Interface notes on a nanobody modelled against the protein EthD

The target is the ethyl tert-butyl ether degradation protein EthD from Novosphingobium; the sequence shown may be one domain of it. Nothing here has been measured: every structure is computed, and every effect on binding is a prediction.

Target, EthD: MAKYVMVVQSKAKPGRDDEYNEWYDSTHAPEILSLPGMKSCRRFDYAMGMAGEPGLPYLALYEVEIDDIQPILAEMGRRAESGEISQSDALDGPASVLWFYKQRD

The binder is a nanobody of 113 residues. Residues are numbered sequentially along each chain shown, not by an antibody scheme.

Starting design: DVQLVESGGGLVQPGGSLRLSCAASESILNIYYLAWYRQGPGEQRELVAVIDLLLNKDYADSVKGRFTISRDNAKNMVYLLMSNLRPEDTAVYYCNRYGGGPWGQGTQVTVSS

Here is the predicted structure of the unmutated complex.
Amino acid sequence: MAKYVMVVQSKAKPGRDDEYNEWYDSTHAPEILSLPGMKSCRRFDYAMGMAGEPGLPYLALYEVEIDDIQPILAEMGRRAESGEISQSDALDGPASVLWFYKQRD
Amino acid sequence: DVQLVESGGGLVQPGGSLRLSCAASESILNIYYLAWYRQGPGEQRELVAVIDLLLNKDYADSVKGRFTISRDNAKNMVYLLMSNLRPEDTAVYYCNRYGGGPWGQGTQVTVSS
Repeated sequence: MAKYVMVVQSKAKPGRDDEYNEWYDSTHAPEILSLPGMKSCRRFDYAMGMAGEPGLPYLALYEVEIDDIQPILAEMGRRAESGEISQSDALDGPASVLWFYKQRD
Repeated sequence: DVQLVESGGGLVQPGGSLRLSCAASESILNIYYLAWYRQGPGEQRELVAVIDLLLNKDYADSVKGRFTISRDNAKNMVYLLMSNLRPEDTAVYYCNRYGGGPWGQGTQVTVSS
């Protein structure tokens, strides 16, 4: 069993932050947490940058324990199609980031 | 790497509809953002629509309410349903991952009375 963190950085469309965050916290995060291997989610607001490109306004860190992360991608797609994972028009999708990092041994 | 091939363009009257298709050579489950772009005569290529793996969508202001992007991950297809077409929508349309990559030949859409 390998351990990962799924890193999501995001922003809302102009003026829609409350709508976006309410949906994320009340609906979206629970839906993502139901995916195989998902253990927890912690949400953060951007505080400051010390170097590099400024961070996006919102960060979600999901702890993941799974042998293979590829089935998660397939299940994300399937559940989006079935309506088990919801969408929000308030999300600025193209600005958003989604990465997996594997924990070092 | 994945190759993306566009089809479905043609000549259509103003107010008409077309559905563009984009066939991928490999699974699109590993491509989080997929997009349609267009390039009119003498213009730069512009983003038209984008869709992520979770089916969140976004559109250029000029096409909102008229165009619909979709993806079928099982068939490795991306679509653009274009309704209420205008002469200004005349362009070569391209499918690609968001952020760019190798461009295909595109598919010509011509809206003419």

In its computed pose, the starting design lies across a helical patch of the target and the loops beside it. From CDR1, binder Leu29 packs on target Ala74 and Tyr32 on target Leu98, while Tyr33 packs on target Gly93 and Pro94 and hydrogen-bonds to the backbone of Gly93 and Ser96. CDR2 supplies most of the rest. Leu53 packs on target Leu73 and Gly77; Leu54 on Met76, Ala80 and Ile85, with a backbone hydrogen bond to Gln87; Leu55 on Ala80, Glu81 and Gln87. Asn56 packs on target Gln87 and Leu91 and hydrogen-bonds to the backbone of Ser88. Val50, Asp58 and, from CDR3, Tyr98 pack on target Pro94, although Asp58 also sits near the like-charged Asp92. Each mutant below is built on the best design so far, and replaces it only if predicted to be better.

Tyr33→Ala/Val50→Ile/Lys57→Asp/Asp58→Leu yields a binder that, compared to the best design so far, is predicted to grip the target less firmly. Tyr33, Val50 and Asp58 all touch target Pro94 beforehand; Lys57 has no lasting contact. The mutant's pose is too uncertain to read new contacts. Ala is probably too small to replace the Tyr33 ring, but four changes come together and their shares cannot be separated.

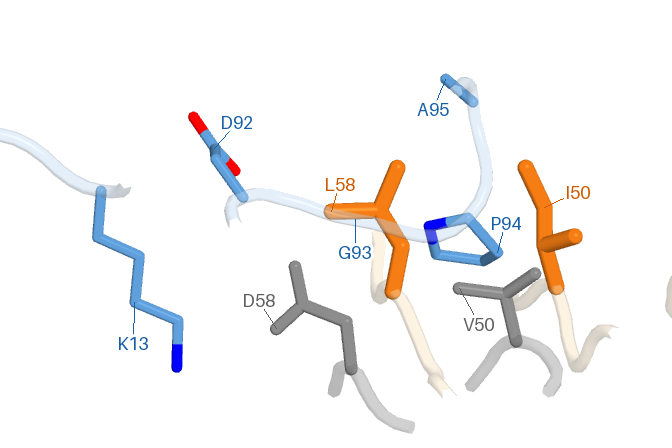
Close-up of Asp58→Leu and Val50→Ile, with the old side chain in gray, the new one in orange and target residues Lys13, Asp92, Gly93, Pro94 and Ala95 in blue. The close-ups each come from a single predicted structure, whose polar contacts are dashed; the description keeps to bonds found in a majority of the models.

The Tyr32→Leu/Tyr33→Arg/Leu53→Ser/Asn56→Thr substitution is predicted to reduce affinity for the target by a large margin. It alters the contacts with target Leu98, the Gly93 to Ser96 loop, Leu73 and Gly77, and the Gln87 to Leu91 stretch all at once, and no trustworthy pose results. One likely contributor is Ser53, small and polar where Leu53 packs on target Leu73, though the group does not isolate it.

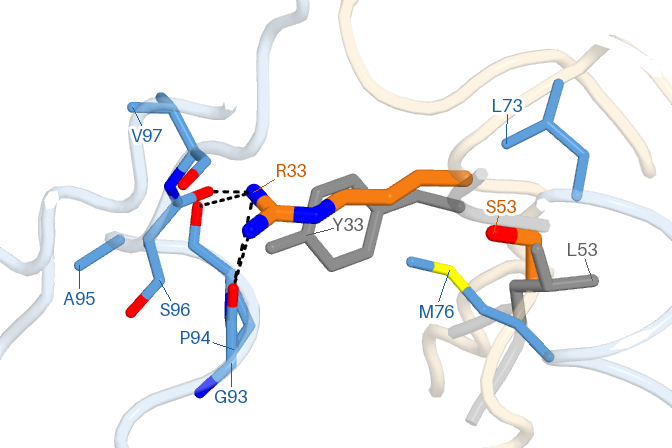
Close-up of Tyr33→Arg and Leu53→Ser, with target residues Leu73, Met76, Gly93, Pro94, Ala95, Ser96 and Val97.

Tyr32→Phe, predicted call: no real difference. Phe32 packs on target Leu98 just as Tyr32 does, while the neighboring Tyr33 loses its packing on Pro94. The change removes only a hydroxyl for which no contact is seen, which probably explains the small effect.

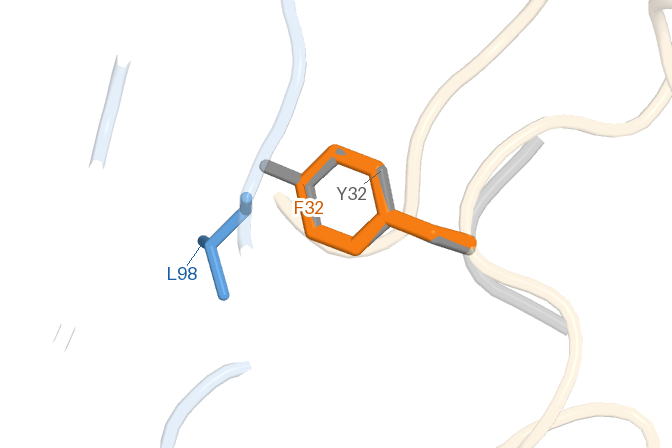
Close-up of Tyr32→Phe, with target residue Leu98.

For binding to the target, Tyr33→Met/Asp58→Leu is predicted to be roughly neutral. Met33 still packs on target Pro94 but gives up the hydrogen bonds to the backbone of Gly93 and Ser96. Leu58 also keeps its place on Pro94 and no longer sets a negative charge near Asp92. Elsewhere, Asn56 loses its hydrogen bond to the Ser88 backbone. Relief of the like charges may offset the lost hydrogen bonds, but the pair cannot show this.

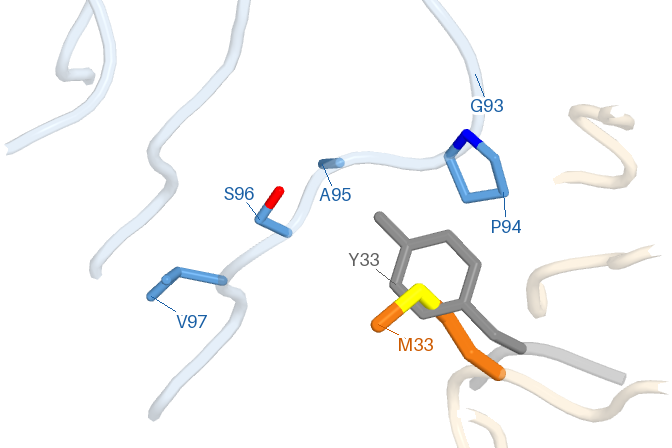
Close-up of Tyr33→Met, with target residues Gly93, Pro94, Ala95, Ser96 and Val97.

Versus the best design so far, the Val50→Asp/Leu53→Met/Asp58→Thr/Tyr98→Phe variant is probably much the weaker binder, by prediction. Positions 50, 58 and 98 all pack on target Pro94 beforehand, and Leu53 packs on Leu73 and Gly77. The new arrangement cannot be modelled with confidence. Asp50 puts a charge where a greasy Val met Pro94, a plausible part of the loss, though not one that can be singled out.

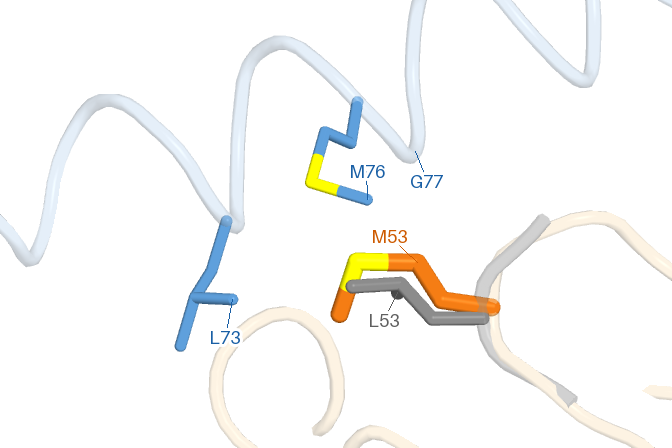
Close-up of Leu53→Met, with target residues Leu73, Met76 and Gly77.

Checked Leu53→Tyr in silico; it looks like a binder downgrade. Leu53 sits in CDR2 against target Leu73 and Gly77, and with Tyr53 the model no longer settles on a dependable pose. Tyr is larger and more polar than Leu, so it may suit this greasy spot poorly. As a single change, it does tie the predicted loss to position 53.

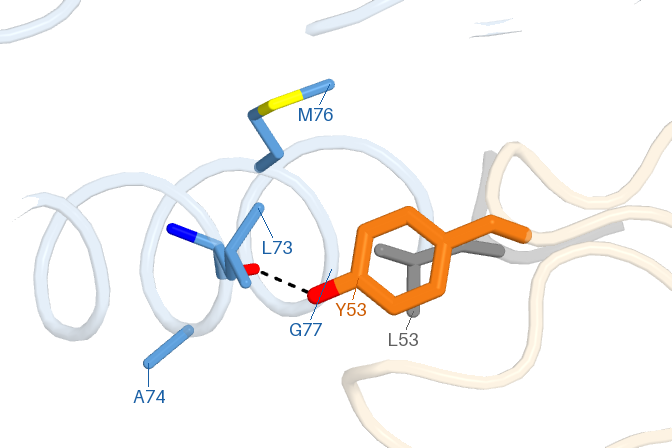
Close-up of Leu53→Tyr, with target residues Leu73, Ala74, Met76 and Gly77.

Leu53→Ala yields a binder that, compared to the best design so far, is predicted to grip the target far less firmly. The position is again the one facing target Leu73 and Gly77, and again no reliable pose emerges. Ala is greasy but short, so it probably leaves much of Leu53's contact surface unfilled.

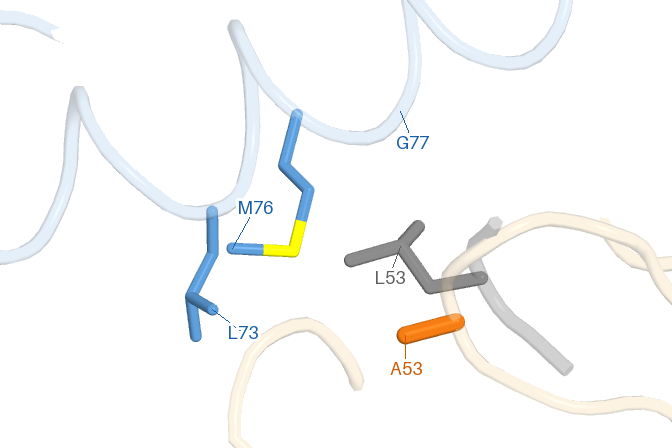
Close-up of Leu53→Ala, with target residues Leu73, Met76 and Gly77.

The Val50→Met substitution is predicted to enhance affinity for the target, and this mutant becomes the best design so far. Val50 packs on target Pro94; the longer Met50 reaches both Gly93 and Pro94, which may account for the gain. Around it, Leu53 adds packing on target Met76, and Asp58 gains a hydrogen bond to the Gly93 backbone. In exchange, Tyr33 loses its contacts with Gly93 and Pro94 but keeps its hydrogen bond to the Ser96 backbone.

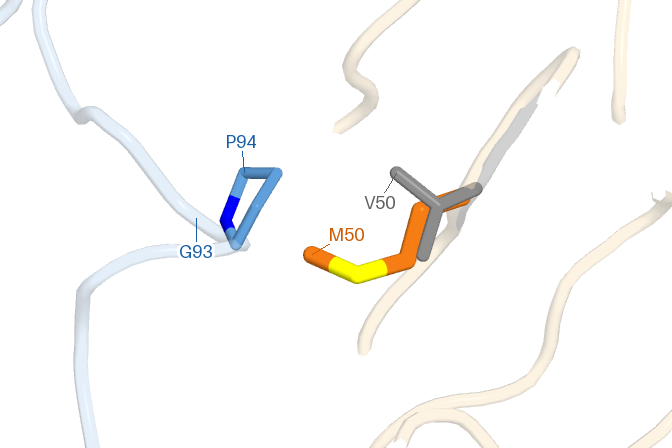
Close-up of Val50→Met, with target residues Gly93 and Pro94.

Asn30→Asp/Asp58→Gly, predicted call: far worse. Asn30 only grazes target Gln70 and Leu73. Asp58 does more: it forms a salt bridge with target Lys13, hydrogen-bonds to the Gly93 backbone and packs on Pro94, despite the nearby Asp92. The mutant's own pose is unreliable. Gly58 has no side chain to do any of this, a likely cause, although the Asn30 change is not separated from it.

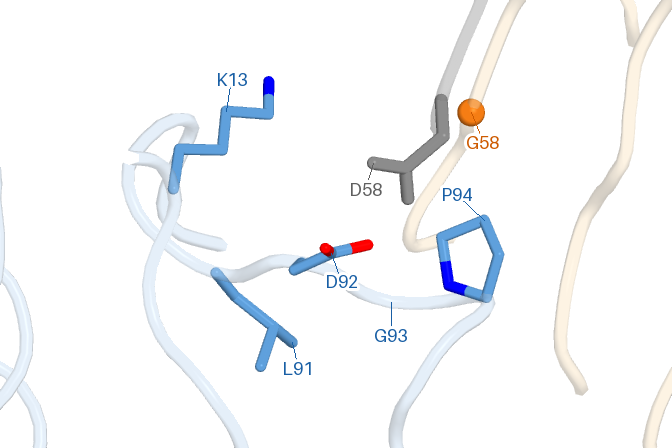
Close-up of Asp58→Gly, with target residues Lys13, Leu91, Asp92, Gly93 and Pro94.

For binding to the target, Tyr33→His/Leu54→Ser is predicted to be strongly detrimental. Tyr33 holds the Ser96 backbone through a hydrogen bond, while Leu54 packs on target Met76 and Ile85 and its backbone bonds to Gln87. No firm pose is available for the mutant. Ser54 is probably too small and polar to replace Leu54 between two greasy residues, but His33 may contribute too.

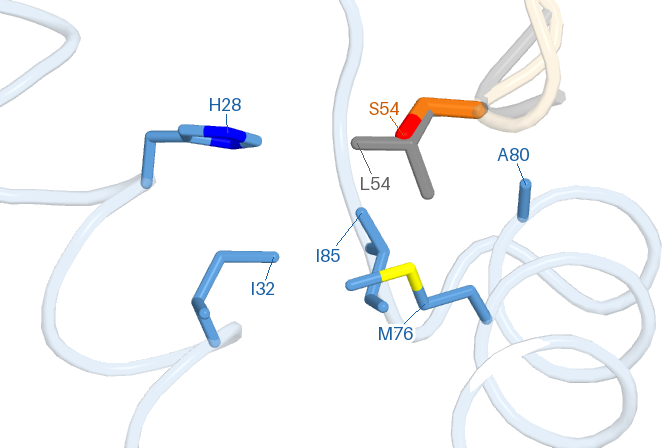
Close-up of Leu54→Ser, the variant laid onto the earlier design's pose, with target residues His28, Ile32, Met76, Ala80 and Ile85.

Versus the best design so far, the Asn30→Leu/Tyr32→Lys/Tyr33→Thr/Tyr98→Lys variant is probably much the weaker binder, again by prediction. Three tyrosines go: Tyr32 from target Leu98, Tyr33 from the Ser96 backbone, and Tyr98 from Pro94, which it both packs on and hydrogen-bonds through the backbone. What replaces these contacts is unclear from the model. Lys32 would bring a charge to greasy Leu98, which may hurt, but the blame cannot be divided.

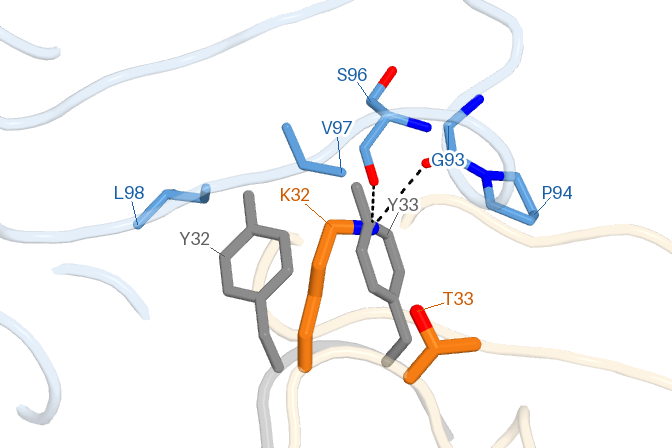
Close-up of Tyr32→Lys and Tyr33→Thr, with target residues Gly93, Pro94, Ser96, Val97 and Leu98.

Checked Lys57→Val in silico; it looks like a wash. Lys57 lies at the edge of the interface, with only a glancing contact to target Lys13, and Val57 has the same. With so little contact before or after, a small predicted effect is unsurprising.

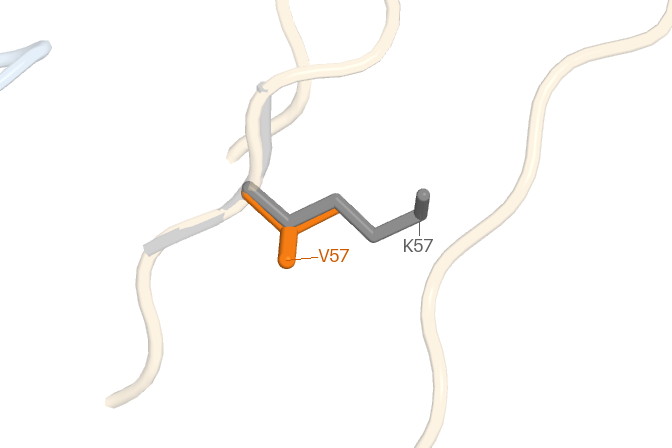
Close-up of Lys57→Val, where no target residue is close enough to be drawn.

Leu29→Ala/Asp52→Ser/Leu55→Thr/Lys57→Gly yields a binder that, compared to the best design so far, is predicted to grip the target far less firmly. Leu29 packs on target Ala74, and Leu55 on Ala80, Glu81 and Gln87; Asp52 and Lys57 make only slight contact with Leu91 and Lys13. The mutant has no pose worth reading. Trimming two leucines probably costs greasy contact, though neither is tested alone.

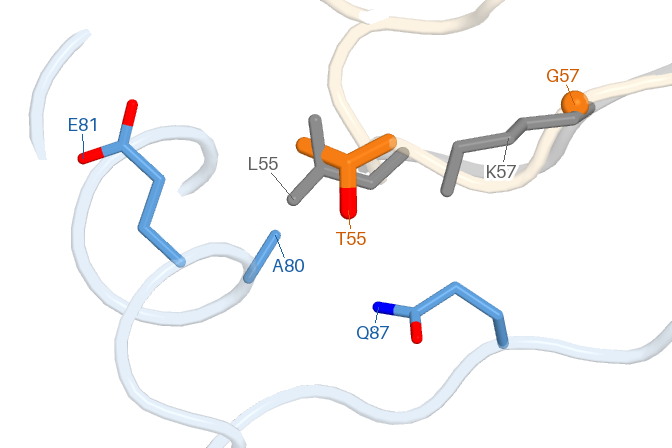
Close-up of Leu55→Thr and Lys57→Gly, the variant laid onto the earlier design's pose, with target residues Ala80, Glu81 and Gln87.

The Asn56→Tyr/Tyr98→Asn substitution is predicted to be about neutral with respect to affinity for the target. Tyr56 keeps the packing on target Gln87 and Leu91 and the hydrogen bond to the Ser88 backbone, and adds Gly93. Asn98 loses Tyr98's hold on Pro94. Leu55 gains a backbone hydrogen bond to Gln87, while Met50, Leu53 and Leu54 drop contacts with Gly93, Met76 and Ile85 respectively. The larger Tyr56 may compensate for the loss at position 98.

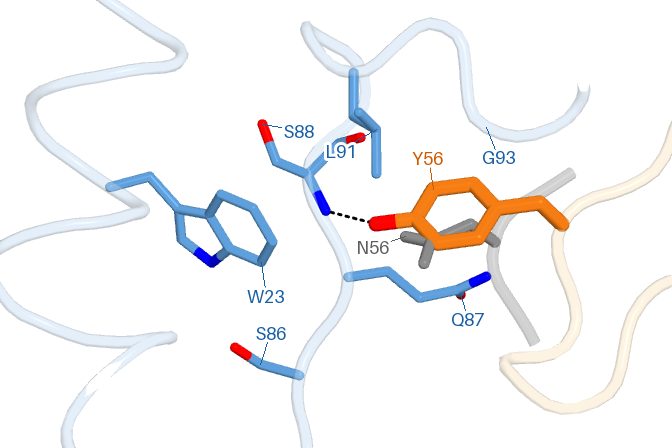
Close-up of Asn56→Tyr, with target residues Trp23, Ser86, Gln87, Ser88, Leu91 and Gly93.

Leu53→Phe, predicted call: far worse. Yet Phe53 packs on the same target residues as Leu53, namely Leu73, Met76 and Gly77. Tyr33 even regains its packing on Gly93 and the hydrogen bond to that backbone, and the only listed loss is Leu54's packing on Ile85. These contacts do not explain so large a drop.

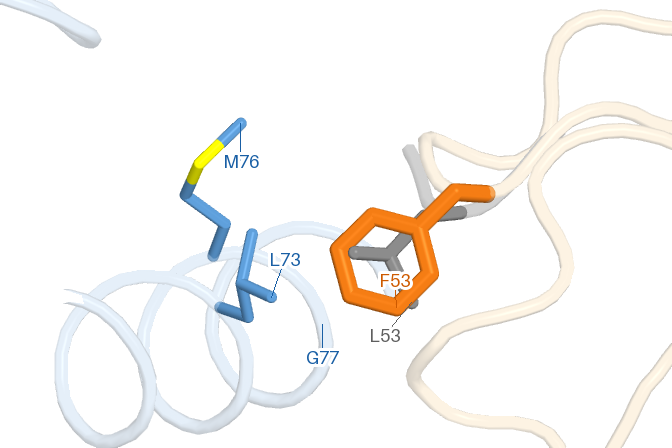
Close-up of Leu53→Phe, with target residues Leu73, Met76 and Gly77.

For binding to the target, Tyr33→Arg/Leu55→Ile is predicted to be beneficial, and the mutant is carried forward as the best design so far. Tyr33 has only its hydrogen bond to the Ser96 backbone; Arg33 bonds to the backbone of both Gly93 and Ser96 and packs on Pro94. Ile55 keeps target Ala80 and Glu81 but loses Gln87. Met50 lets go of Gly93, and Asn56 loses its packing on Gln87 and its hydrogen bond to Ser88. The long, polar Arg33 probably helps, though the pair does not prove it.

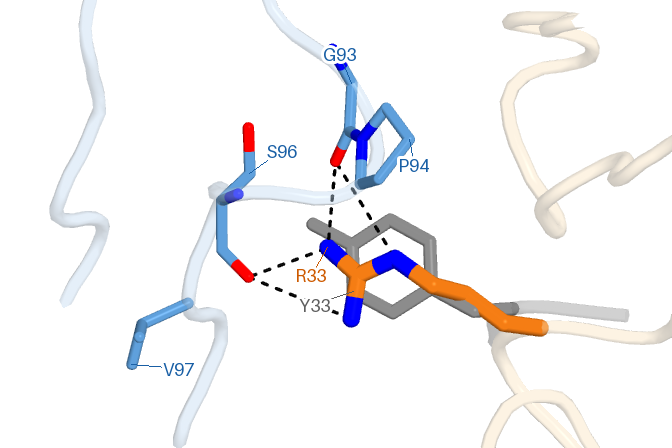
Close-up of Tyr33→Arg, with target residues Gly93, Pro94, Ser96 and Val97.

Versus the best design so far, the Tyr32→Phe/Met50→Val/Ile55→Leu/Asn56→Gln variant is probably the stronger binder, by prediction, and takes over as the best design so far. Positions 50 and 55 return to their starting residues. Phe32 still packs on target Leu98 and Leu55 on Ala80 and Glu81, while Val50 now only brushes Pro94. Asn56 had slight contacts alone; Gln56 packs on Leu91 and hydrogen-bonds to the Ser88 backbone. Its longer side chain may be what helps, but the four changes are not separated.

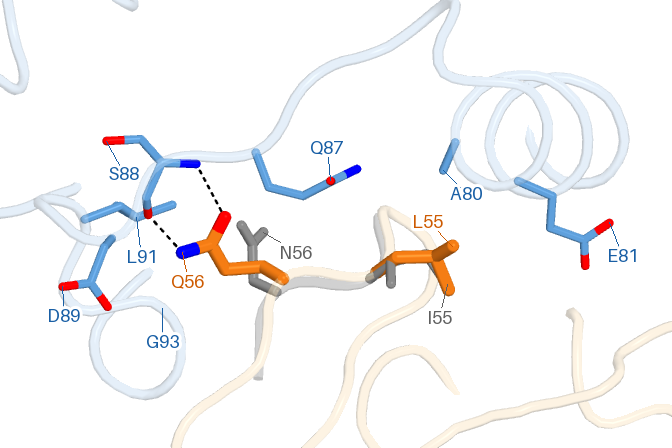
Close-up of Asn56→Gln and Ile55→Leu, with target residues Ala80, Glu81, Gln87, Ser88, Asp89, Leu91 and Gly93.

Checked Leu53→Phe in silico; it looks like a binder downgrade. On this background, Phe53 keeps target Leu73 and Met76 but loses Gly77. Asn30 loses a hydrogen bond to Gln70, and Leu54 its packing on Ile85. The bulkier ring may disturb its neighbors.

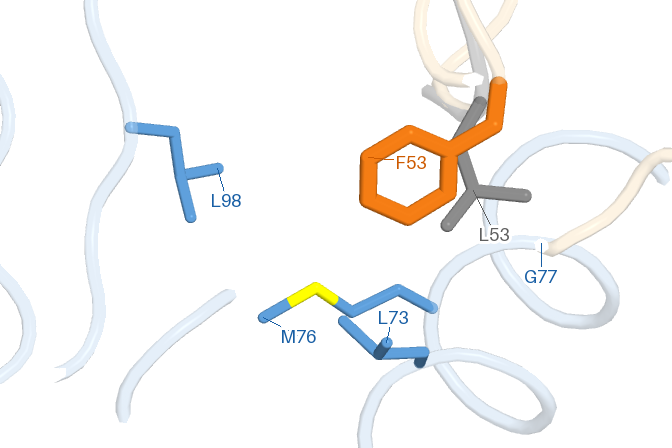
Close-up of Leu53→Phe, with target residues Leu73, Met76, Gly77 and Leu98.

That is the last mutant. The overall best is the design carrying Phe32, Arg33 and Gln56, its only differences from the start, and it is predicted to bind far better than the starting design.

Final design: DVQLVESGGGLVQPGGSLRLSCAASESILNIFRLAWYRQGPGEQRELVAVIDLLLQKDYADSVKGRFTISRDNAKNMVYLLMSNLRPEDTAVYYCNRYGGGPWGQGTQVTVSS

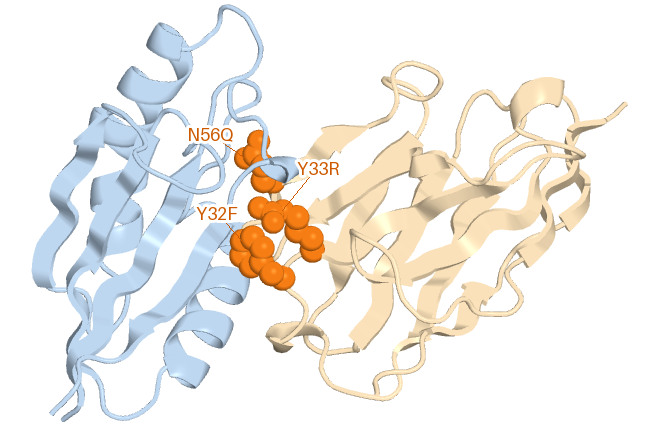
The whole final complex, with the target in pale blue, the binder in pale orange and the side chains that differ from the start as orange spheres.

The predictions favor a binder that meets the target's helical patch with greasy side chains of the right size. Position 53, facing target Leu73, Met76 and Gly77, is the clearest case: Leu is preferred, and Ala, Tyr and Phe each do worse as single changes. Leu54, against Met76 and Ile85, and Leu29, against Ala74, also look worth keeping, though their replacements were tried only in groups. Position 55 wants a greasy residue over Ala80 and Glu81; Leu and Ile both appear in improved designs.

Beside the target's Gly93 to Ser96 loop, position 33 seems to favor a long side chain that can hydrogen-bond to the backbone and pack on Pro94. Arg does both in the final design, although it also appears in one poor group. Position 32 suits an aromatic ring against Leu98, with Tyr and Phe about equal. Position 56 favors a polar side chain that reaches the Ser88 backbone, as Gln does, and Tyr is tolerated alongside Asn98. At position 58, Asp offers a salt bridge to Lys13 despite the nearby Asp92; Leu is tolerated alongside Met33, while Gly appears only in a poor pair. Position 50 stays open between Val and Met, and position 57 seems to matter little. What to avoid, on these predictions, is resizing Leu53; more tentatively, it is also wise not to put small polar residues in the greasy patch or charges against Leu98 and Pro94 at positions 32 and 50.